# Designing a minibinder against ribosomal protein eS6

The target is small ribosomal subunit protein eS6 from Natrialbaceae.

Target sequence: MASFTVVVGDPDSGSSYQLEAEEQDANRFIGKSIGDEVDGGSVGLDGYTLEITGGSDDAGRPLNPKVSGSNLQEVLMKERQTGYHPSRDGERRRITVRGREVSDAVAQINASIVDRGSTDVDELLGEGDAEDGE

Starting binder sequence: GEDERRFKRLLKRAMRAAKSLRFSKKQREFFREQFTEAFKEDGLPIEDVKEDMAELLILMGGSLNARAERKAEKYAKRIRKLQ

A model of the two together, with the target as the first chain:
Amino acid sequence: MASFTVVVGDPDSGSSYQLEAEEQDANRFIGKSIGDEVDGGSVGLDGYTLEITGGSDDAGRPLNPKVSGSNLQEVLMKERQTGYHPSRDGERRRITVRGREVSDAVAQINASIVDRGSTDVDELLGEGDAEDGE
Amino acid sequence: GEDERRFKRLLKRAMRAAKSLRFSKKQREFFREQFTEAFKEDGLPIEDVKEDMAELLILMGGSLNARAERKAEKYAKRIRKLQ
């Protein structure tokens, strides 16, 4: 069974909310990628639309929007030095990242509100639980 | 040695930045592991480790949201200037 922590940012207020998606609600995220929209009802925000902005797996490896699929991939750290001849003598590191597509290997999803419902976020989440008020 | 003391100071600064960006515990562990391995196992020069820290902060910040990416860019600039 897939299960996600979904951290939802509200660009209007600057707040973020740590929510959960489990079982059928989690399945609504499976197969979507960074940049895709998902119904906010999946995390209790009925009437809202969210955009997936990122995430990480259970070892903390980030989802990378430039990597297709849902599997791990090593990527080279981009060269930042000036000049035309970046040298392997500096031994650029490979970093393990995960593809942009959400799978059951993902532990945390980051999302942002892109369309608001008619009910305030605080009212929908109502019980005052699970949010940190950032 | 001197390089080990520099690495420890550099890593402390980078971990502080990661915490300020609200990386989760697992994300901070992943972050720390990348640079500990680069320095201690792979023997990379400090300046390369520093640049990799700066780049990874931006990458992981951008995997949270656009605001976090912009904050990470500011922290990355500070890290690049450390001795």

All structures and binding changes described here are computational predictions, not measurements.

## Binder helices 2 and 3 against the target's strands and loops

The first variant, Gln34Glu, is predicted to be deleterious relative to the starting design, which remains the reference. In binder helix 2, Gln34 hydrogen-bonds to target Arg93 and rests against target Ile95. Glutamate makes a salt bridge with that arginine, but contacts shift elsewhere, and the losses include the packing of binder Leu59 against target Pro62. The new charge pair apparently does not pay for the rearrangement.

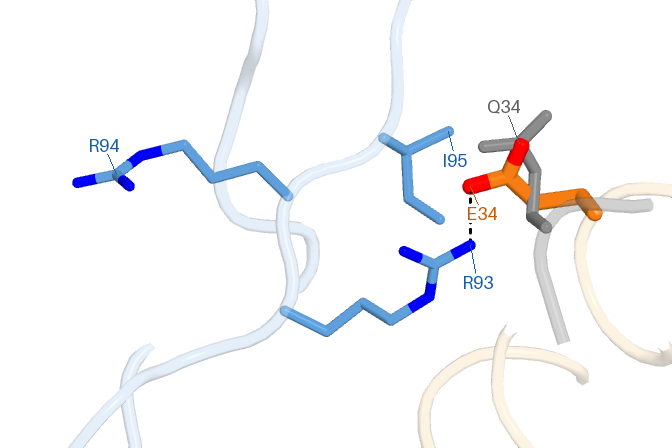
Gln34Glu beside target Arg93, Arg94 and Ile95, with the old side chain in gray, the new one in orange and target residues in blue. The close-ups each come from a single predicted structure, whose polar contacts are dashed; the text counts only contacts that most of the models share.

Predicted affinity is higher with Leu64Met, which becomes the reference. At this helix 3 position, both residues make a backbone hydrogen bond to target Thr53 and lie against target Asn110. The flexible, unbranched methionine may fit that surface more comfortably, although the contacts show no clear reason for the gain.

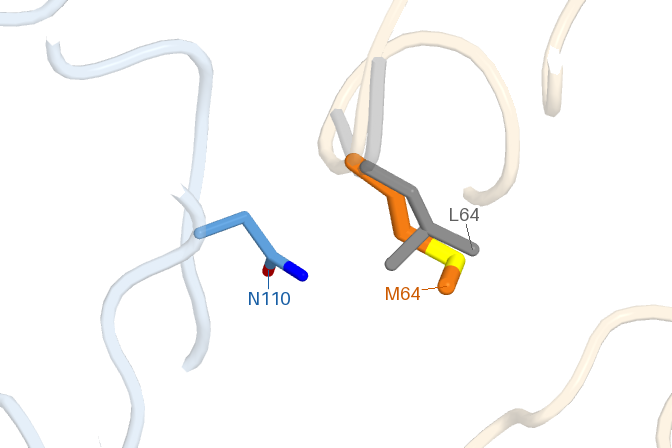
Leu64Met beside target Asn110.

Glu55Asp, also in helix 3, is predicted to be beneficial and is carried forward with Met64. Glutamate touches target Met77 and Lys78, whereas the shorter aspartate keeps only the Lys78 contact. Meanwhile, binder Leu59 gains a contact with target Met77, and binder Ser63 with target Pro62. Shortening the acid may let the helix settle and give Met77 a more suitable, nonpolar neighbor.

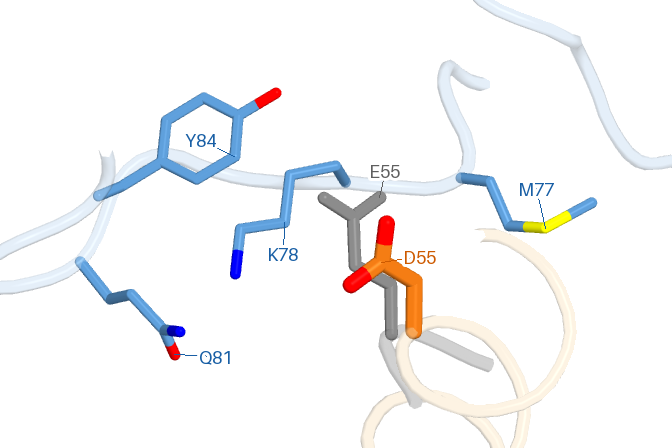
Glu55Asp with target Met77, Lys78, Gln81 and Tyr84.

Lys26Ala + Phe35Met raises predicted affinity, and both helix 2 mutations join the reference. Binder residue 26 only grazes the target loop around Asp58 to Gly60, as either lysine or alanine, and residue 35 has no persistent target contact in either form. The contacts do not explain the gain, and neither mutation can be credited alone.

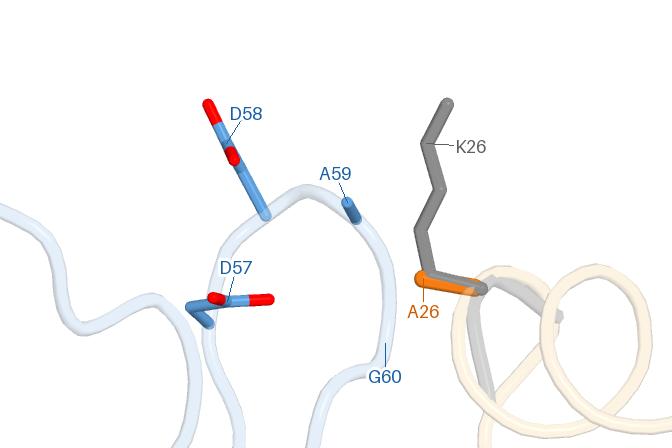
Lys26Ala beside target Asp57, Asp58, Ala59 and Gly60.

In this new background, Gln34Glu is predicted to be neutral and is not retained. Binder Gln34 now touches only target Ile95. Glutamate adds a salt bridge and a backbone hydrogen bond to target Arg93, but the reference's salt bridge between binder Asp55 and target Arg92 disappears. As before, a local gain seems to carry a cost elsewhere, with the balance depending on the background.

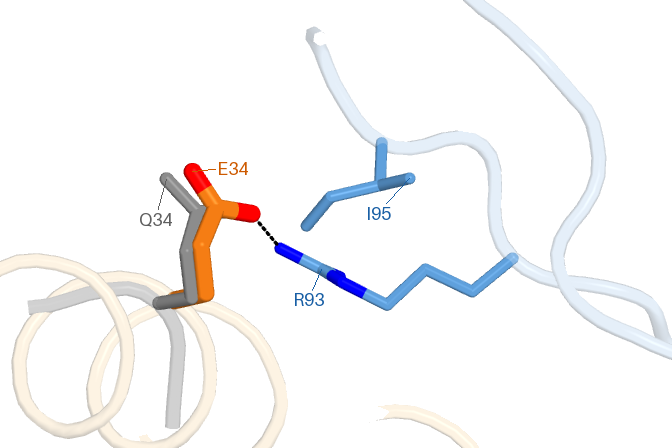
Gln34Glu with target Arg93 and Ile95.

## Binder helix 4 and the target's C-terminus

Lys71Glu leaves predicted affinity about the same, so the reference stands. Binder Lys71 only brushes Glu134, the target's last residue, and glutamate finds no lasting partner. Reversing a charge near an acidic residue could be costly in a tight pair, but this one appears too loose to matter.

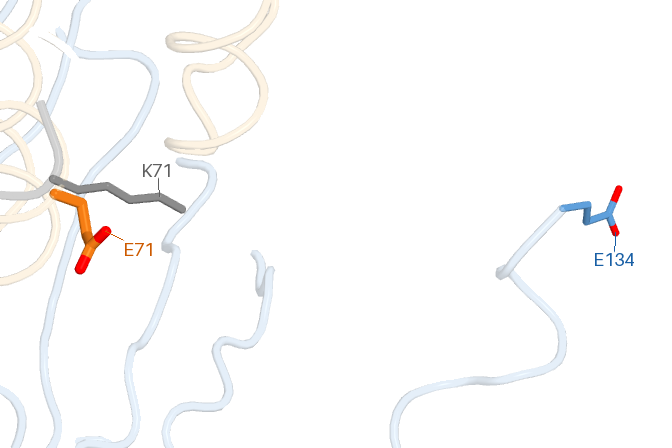
Lys71Glu near target Glu134.

A hydrophobic replacement at the same site, Lys71Leu, is predicted to be neutral and is set aside. The faint contact with target Glu134 is lost, and leucine finds no target surface to settle against.

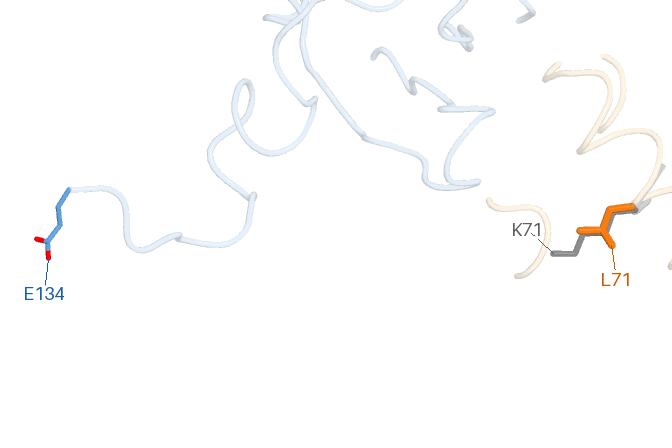
Lys71Leu near target Glu134.

With Lys71Arg, predicted affinity is essentially unchanged, and lysine stays. Arginine preserves the positive charge yet does not hold on to the target, and binder Asp55 loses its salt bridge to target Arg92. Acidic, nonpolar and basic replacements all behave alike, which suggests that position 71 contributes little to the interface.

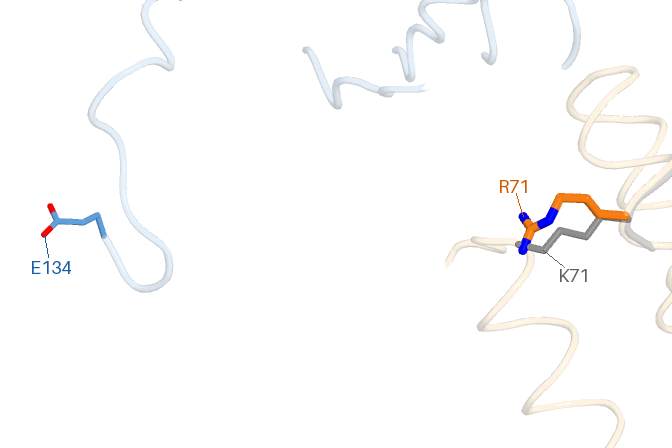
Lys71Arg near target Glu134.

One helical turn away, Arg67His is predicted to be neutral and is not adopted. Arginine lightly touches target Gly14 and Glu134, while histidine has no stable contact. Elsewhere, binder Gln34 gains a hydrogen bond to target Arg93 as binder Asp55 and Ser63 lose polar contacts, changes that may roughly cancel.

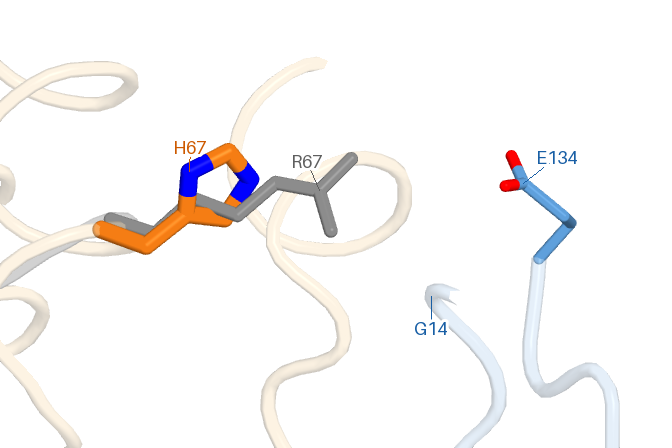
Arg67His with target Gly14 and Glu134.

## The target surface from Thr53 to Pro62

Phe30Glu is predicted to be strongly deleterious and is rejected. In the reference, the phenylalanine ring extends from helix 2 to cover target Gly60, Arg61, Pro62 and Ile95. With glutamate, the binder cannot be placed reliably on the target, so its new contacts are unknown. The likely cause is the exchange of a broad nonpolar surface for a charge that is costly to bury.

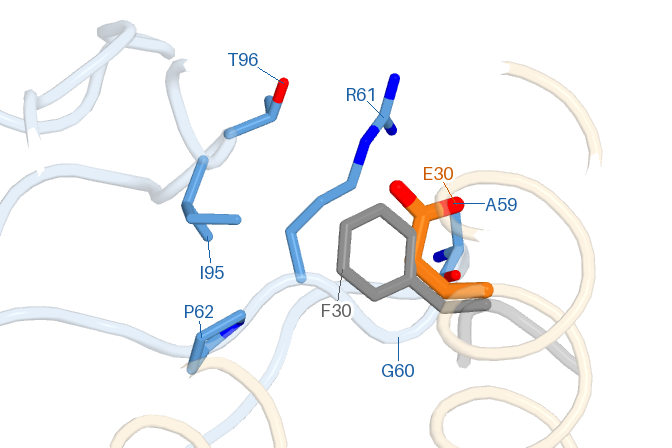
Phe30Glu among target residues including Gly60, Arg61, Pro62 and Ile95.

Predicted affinity is far lower for Met64Pro, and methionine is kept. The backbone hydrogen bond to target Thr53 and the packing against target Asn110 give way to a contact with target Ile34. The binder shifts, and its Ser63 loses both the backbone pairing with target Gly55 and the contact with target Pro62. Unlike leucine and methionine, proline has no amide hydrogen and tightly restricts the backbone, which probably disrupts these neighboring bonds.

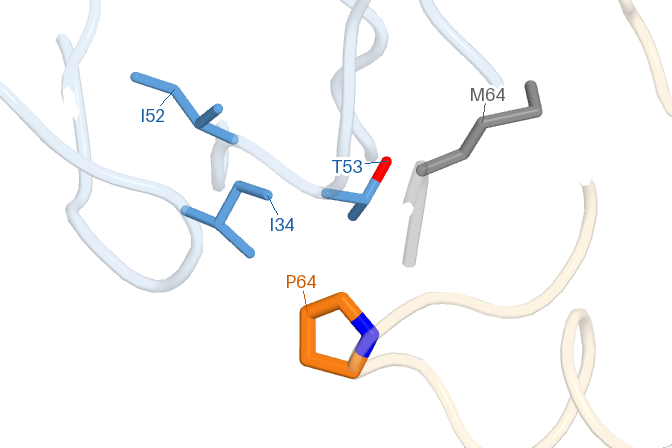
Met64Pro with target Ile34, Ile52 and Thr53, showing the old binder superimposed on the new pose.

In helix 2, Gln27Arg is predicted to be neutral, leaving the reference as it is. Arginine keeps glutamine's contact with target Ser56 and adds hydrogen bonds to target Gln108, Asn110 and the backbone of Gly55. These bonds may do no more than repay the cost of displacing water and immobilizing a long side chain.

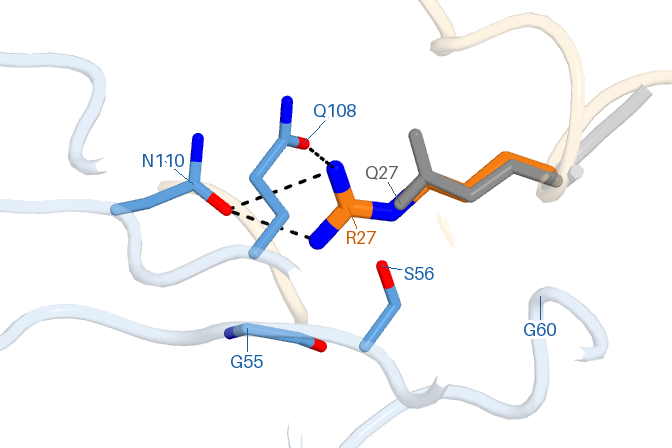
Gln27Arg with target Gly55, Ser56, Gly60, Gln108 and Asn110.

## Binder helix 1 and the following loop

Lys12Arg + Arg22Gly makes little difference to predicted affinity, and neither mutation is kept. Position 12, in helix 1, has no sustained target contact before or after. In the loop, glycine gives up Arg22's hydrogen bond to the backbone of target Asp132 and its packing against target Glu134, while binder Asp48 gains a salt bridge to target Arg88. Contacts with the target's tail may be worth little, although compensation cannot be excluded.

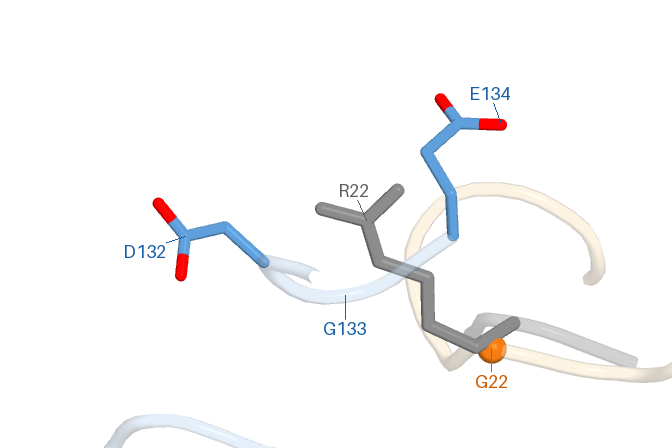
Arg22Gly beside target Asp132, Gly133 and Glu134.

Met15Leu is predicted to be neutral and is not carried forward. Neither side chain engages the target from this helix 1 position. The conservative exchange seems to be tolerated even though binder Asp52 loses its salt bridge to target Arg88.

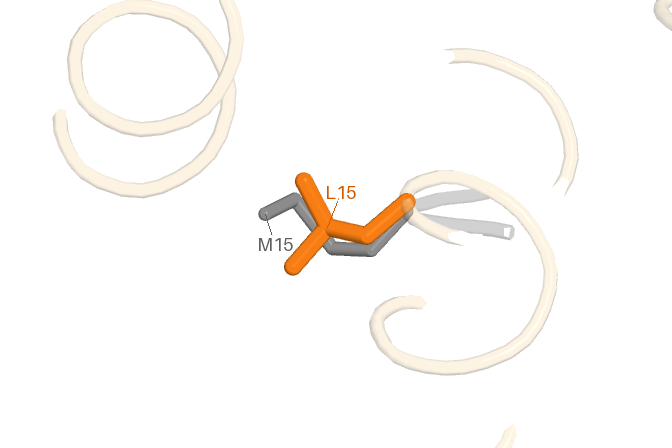
Met15Leu, with no target residue near enough to be drawn.

## Binder helix 3 against target Pro62, Met77 and Ile95

Leu56Ser lowers predicted affinity, so leucine stays. Binder Leu56 lies against target Met77 and Ile95, which the small, polar serine scarcely reaches. Surrounding contacts also rearrange, and binder Gln34 parts from target Ile95. The result suggests that this patch needs a nonpolar side chain large enough to cover it.

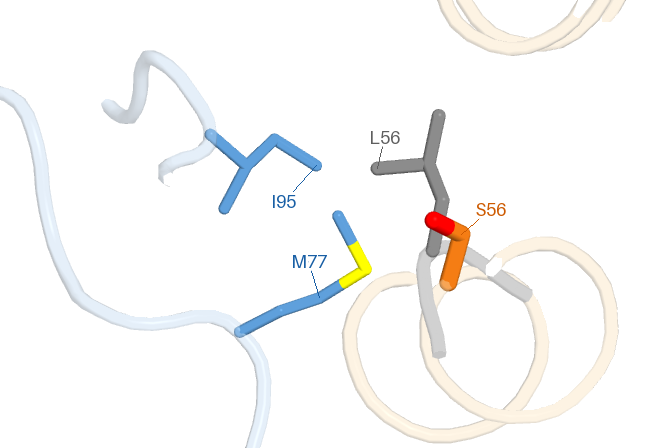
Leu56Ser with target Met77 and Ile95.

Leu59Tyr is predicted to be deleterious and is discarded. Tyrosine keeps leucine's contacts with target Pro62 and Met77, reaches target Ile95 and Val97, and hydrogen-bonds to target Asn64. However, binder Phe30 and Gln34 lose contact with target Ile95, and binder Ala38 with target Arg93. The larger ring appears to win its contacts at the expense of helix 2.

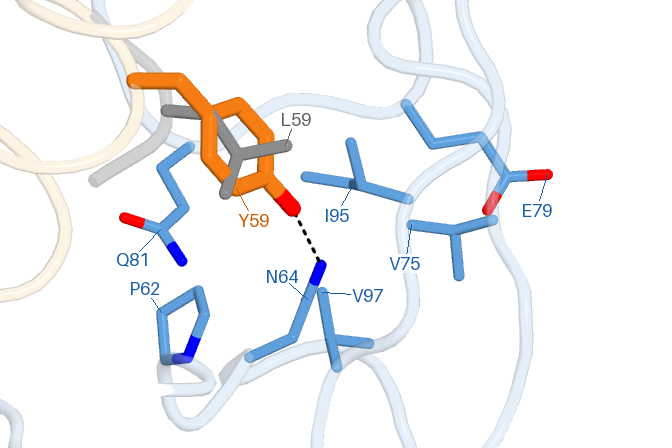
Leu59Tyr among target residues including Pro62, Asn64, Met77, Ile95 and Val97.

For Ser63Tyr, predicted affinity is much lower, and the reference is unchanged. Serine pairs its backbone with that of target Gly55, hydrogen-bonds through its hydroxyl to the backbones of target Gly55 and Leu63, and touches target Pro62. Tyrosine still meets Pro62 and adds contacts with target Asn64 and Pro65, but the bonds to Gly55 and Leu63 vanish, and binder Phe30 and Gln34 again separate from target Ile95. The ring is probably too bulky to allow the two backbones to approach.

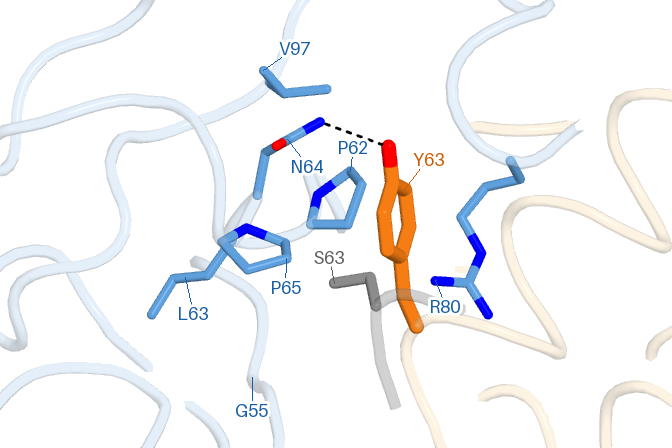
Ser63Tyr among target residues including Gly55, Pro62, Leu63, Asn64 and Pro65.

## The interface as a whole

The best design carries Lys26Ala + Phe35Met + Glu55Asp + Leu64Met. Its predicted affinity is far higher than that of the starting design, and its interface is modelled with confidence.

Final binder sequence: GEDERRFKRLLKRAMRAAKSLRFSKAQREFFREQMTEAFKEDGLPIEDVKEDMADLLILMGGSMNARAERKAEKYAKRIRKLQ

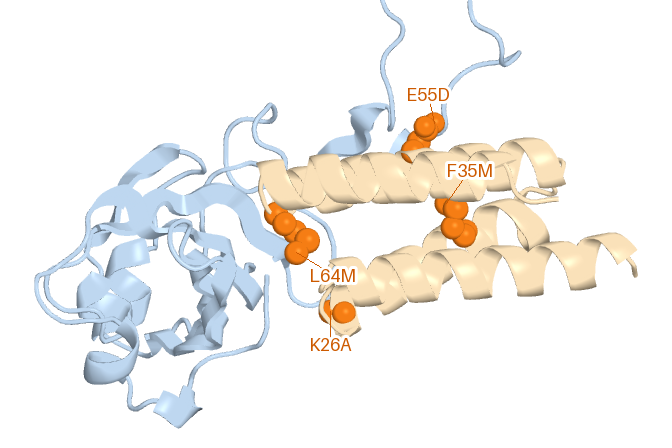
The final complex, with the target in pale blue, the binder in pale orange and side chains that differ from the start as orange spheres.

The predictions favor a binder that covers target Pro62, Met77 and Ile95 with nonpolar side chains: an aromatic ring at position 30 and leucine-sized residues at 56 and 59. Beside this patch, they favor close backbone hydrogen bonding to target Thr53 and Gly55, with a small serine at binder position 63 and methionine in preference to leucine at 64. At position 55, next to target Lys78, aspartate is preferred to glutamate.

Binder positions 12, 15, 22, 27, 67 and 71 tolerate the replacements tried, and extra polar contacts from 27 or 34 bring no predicted gain. The changes to avoid, according to the predictions, are an acid at 30, a small polar residue at 56, a bulky ring at 59 or 63, and proline at 64.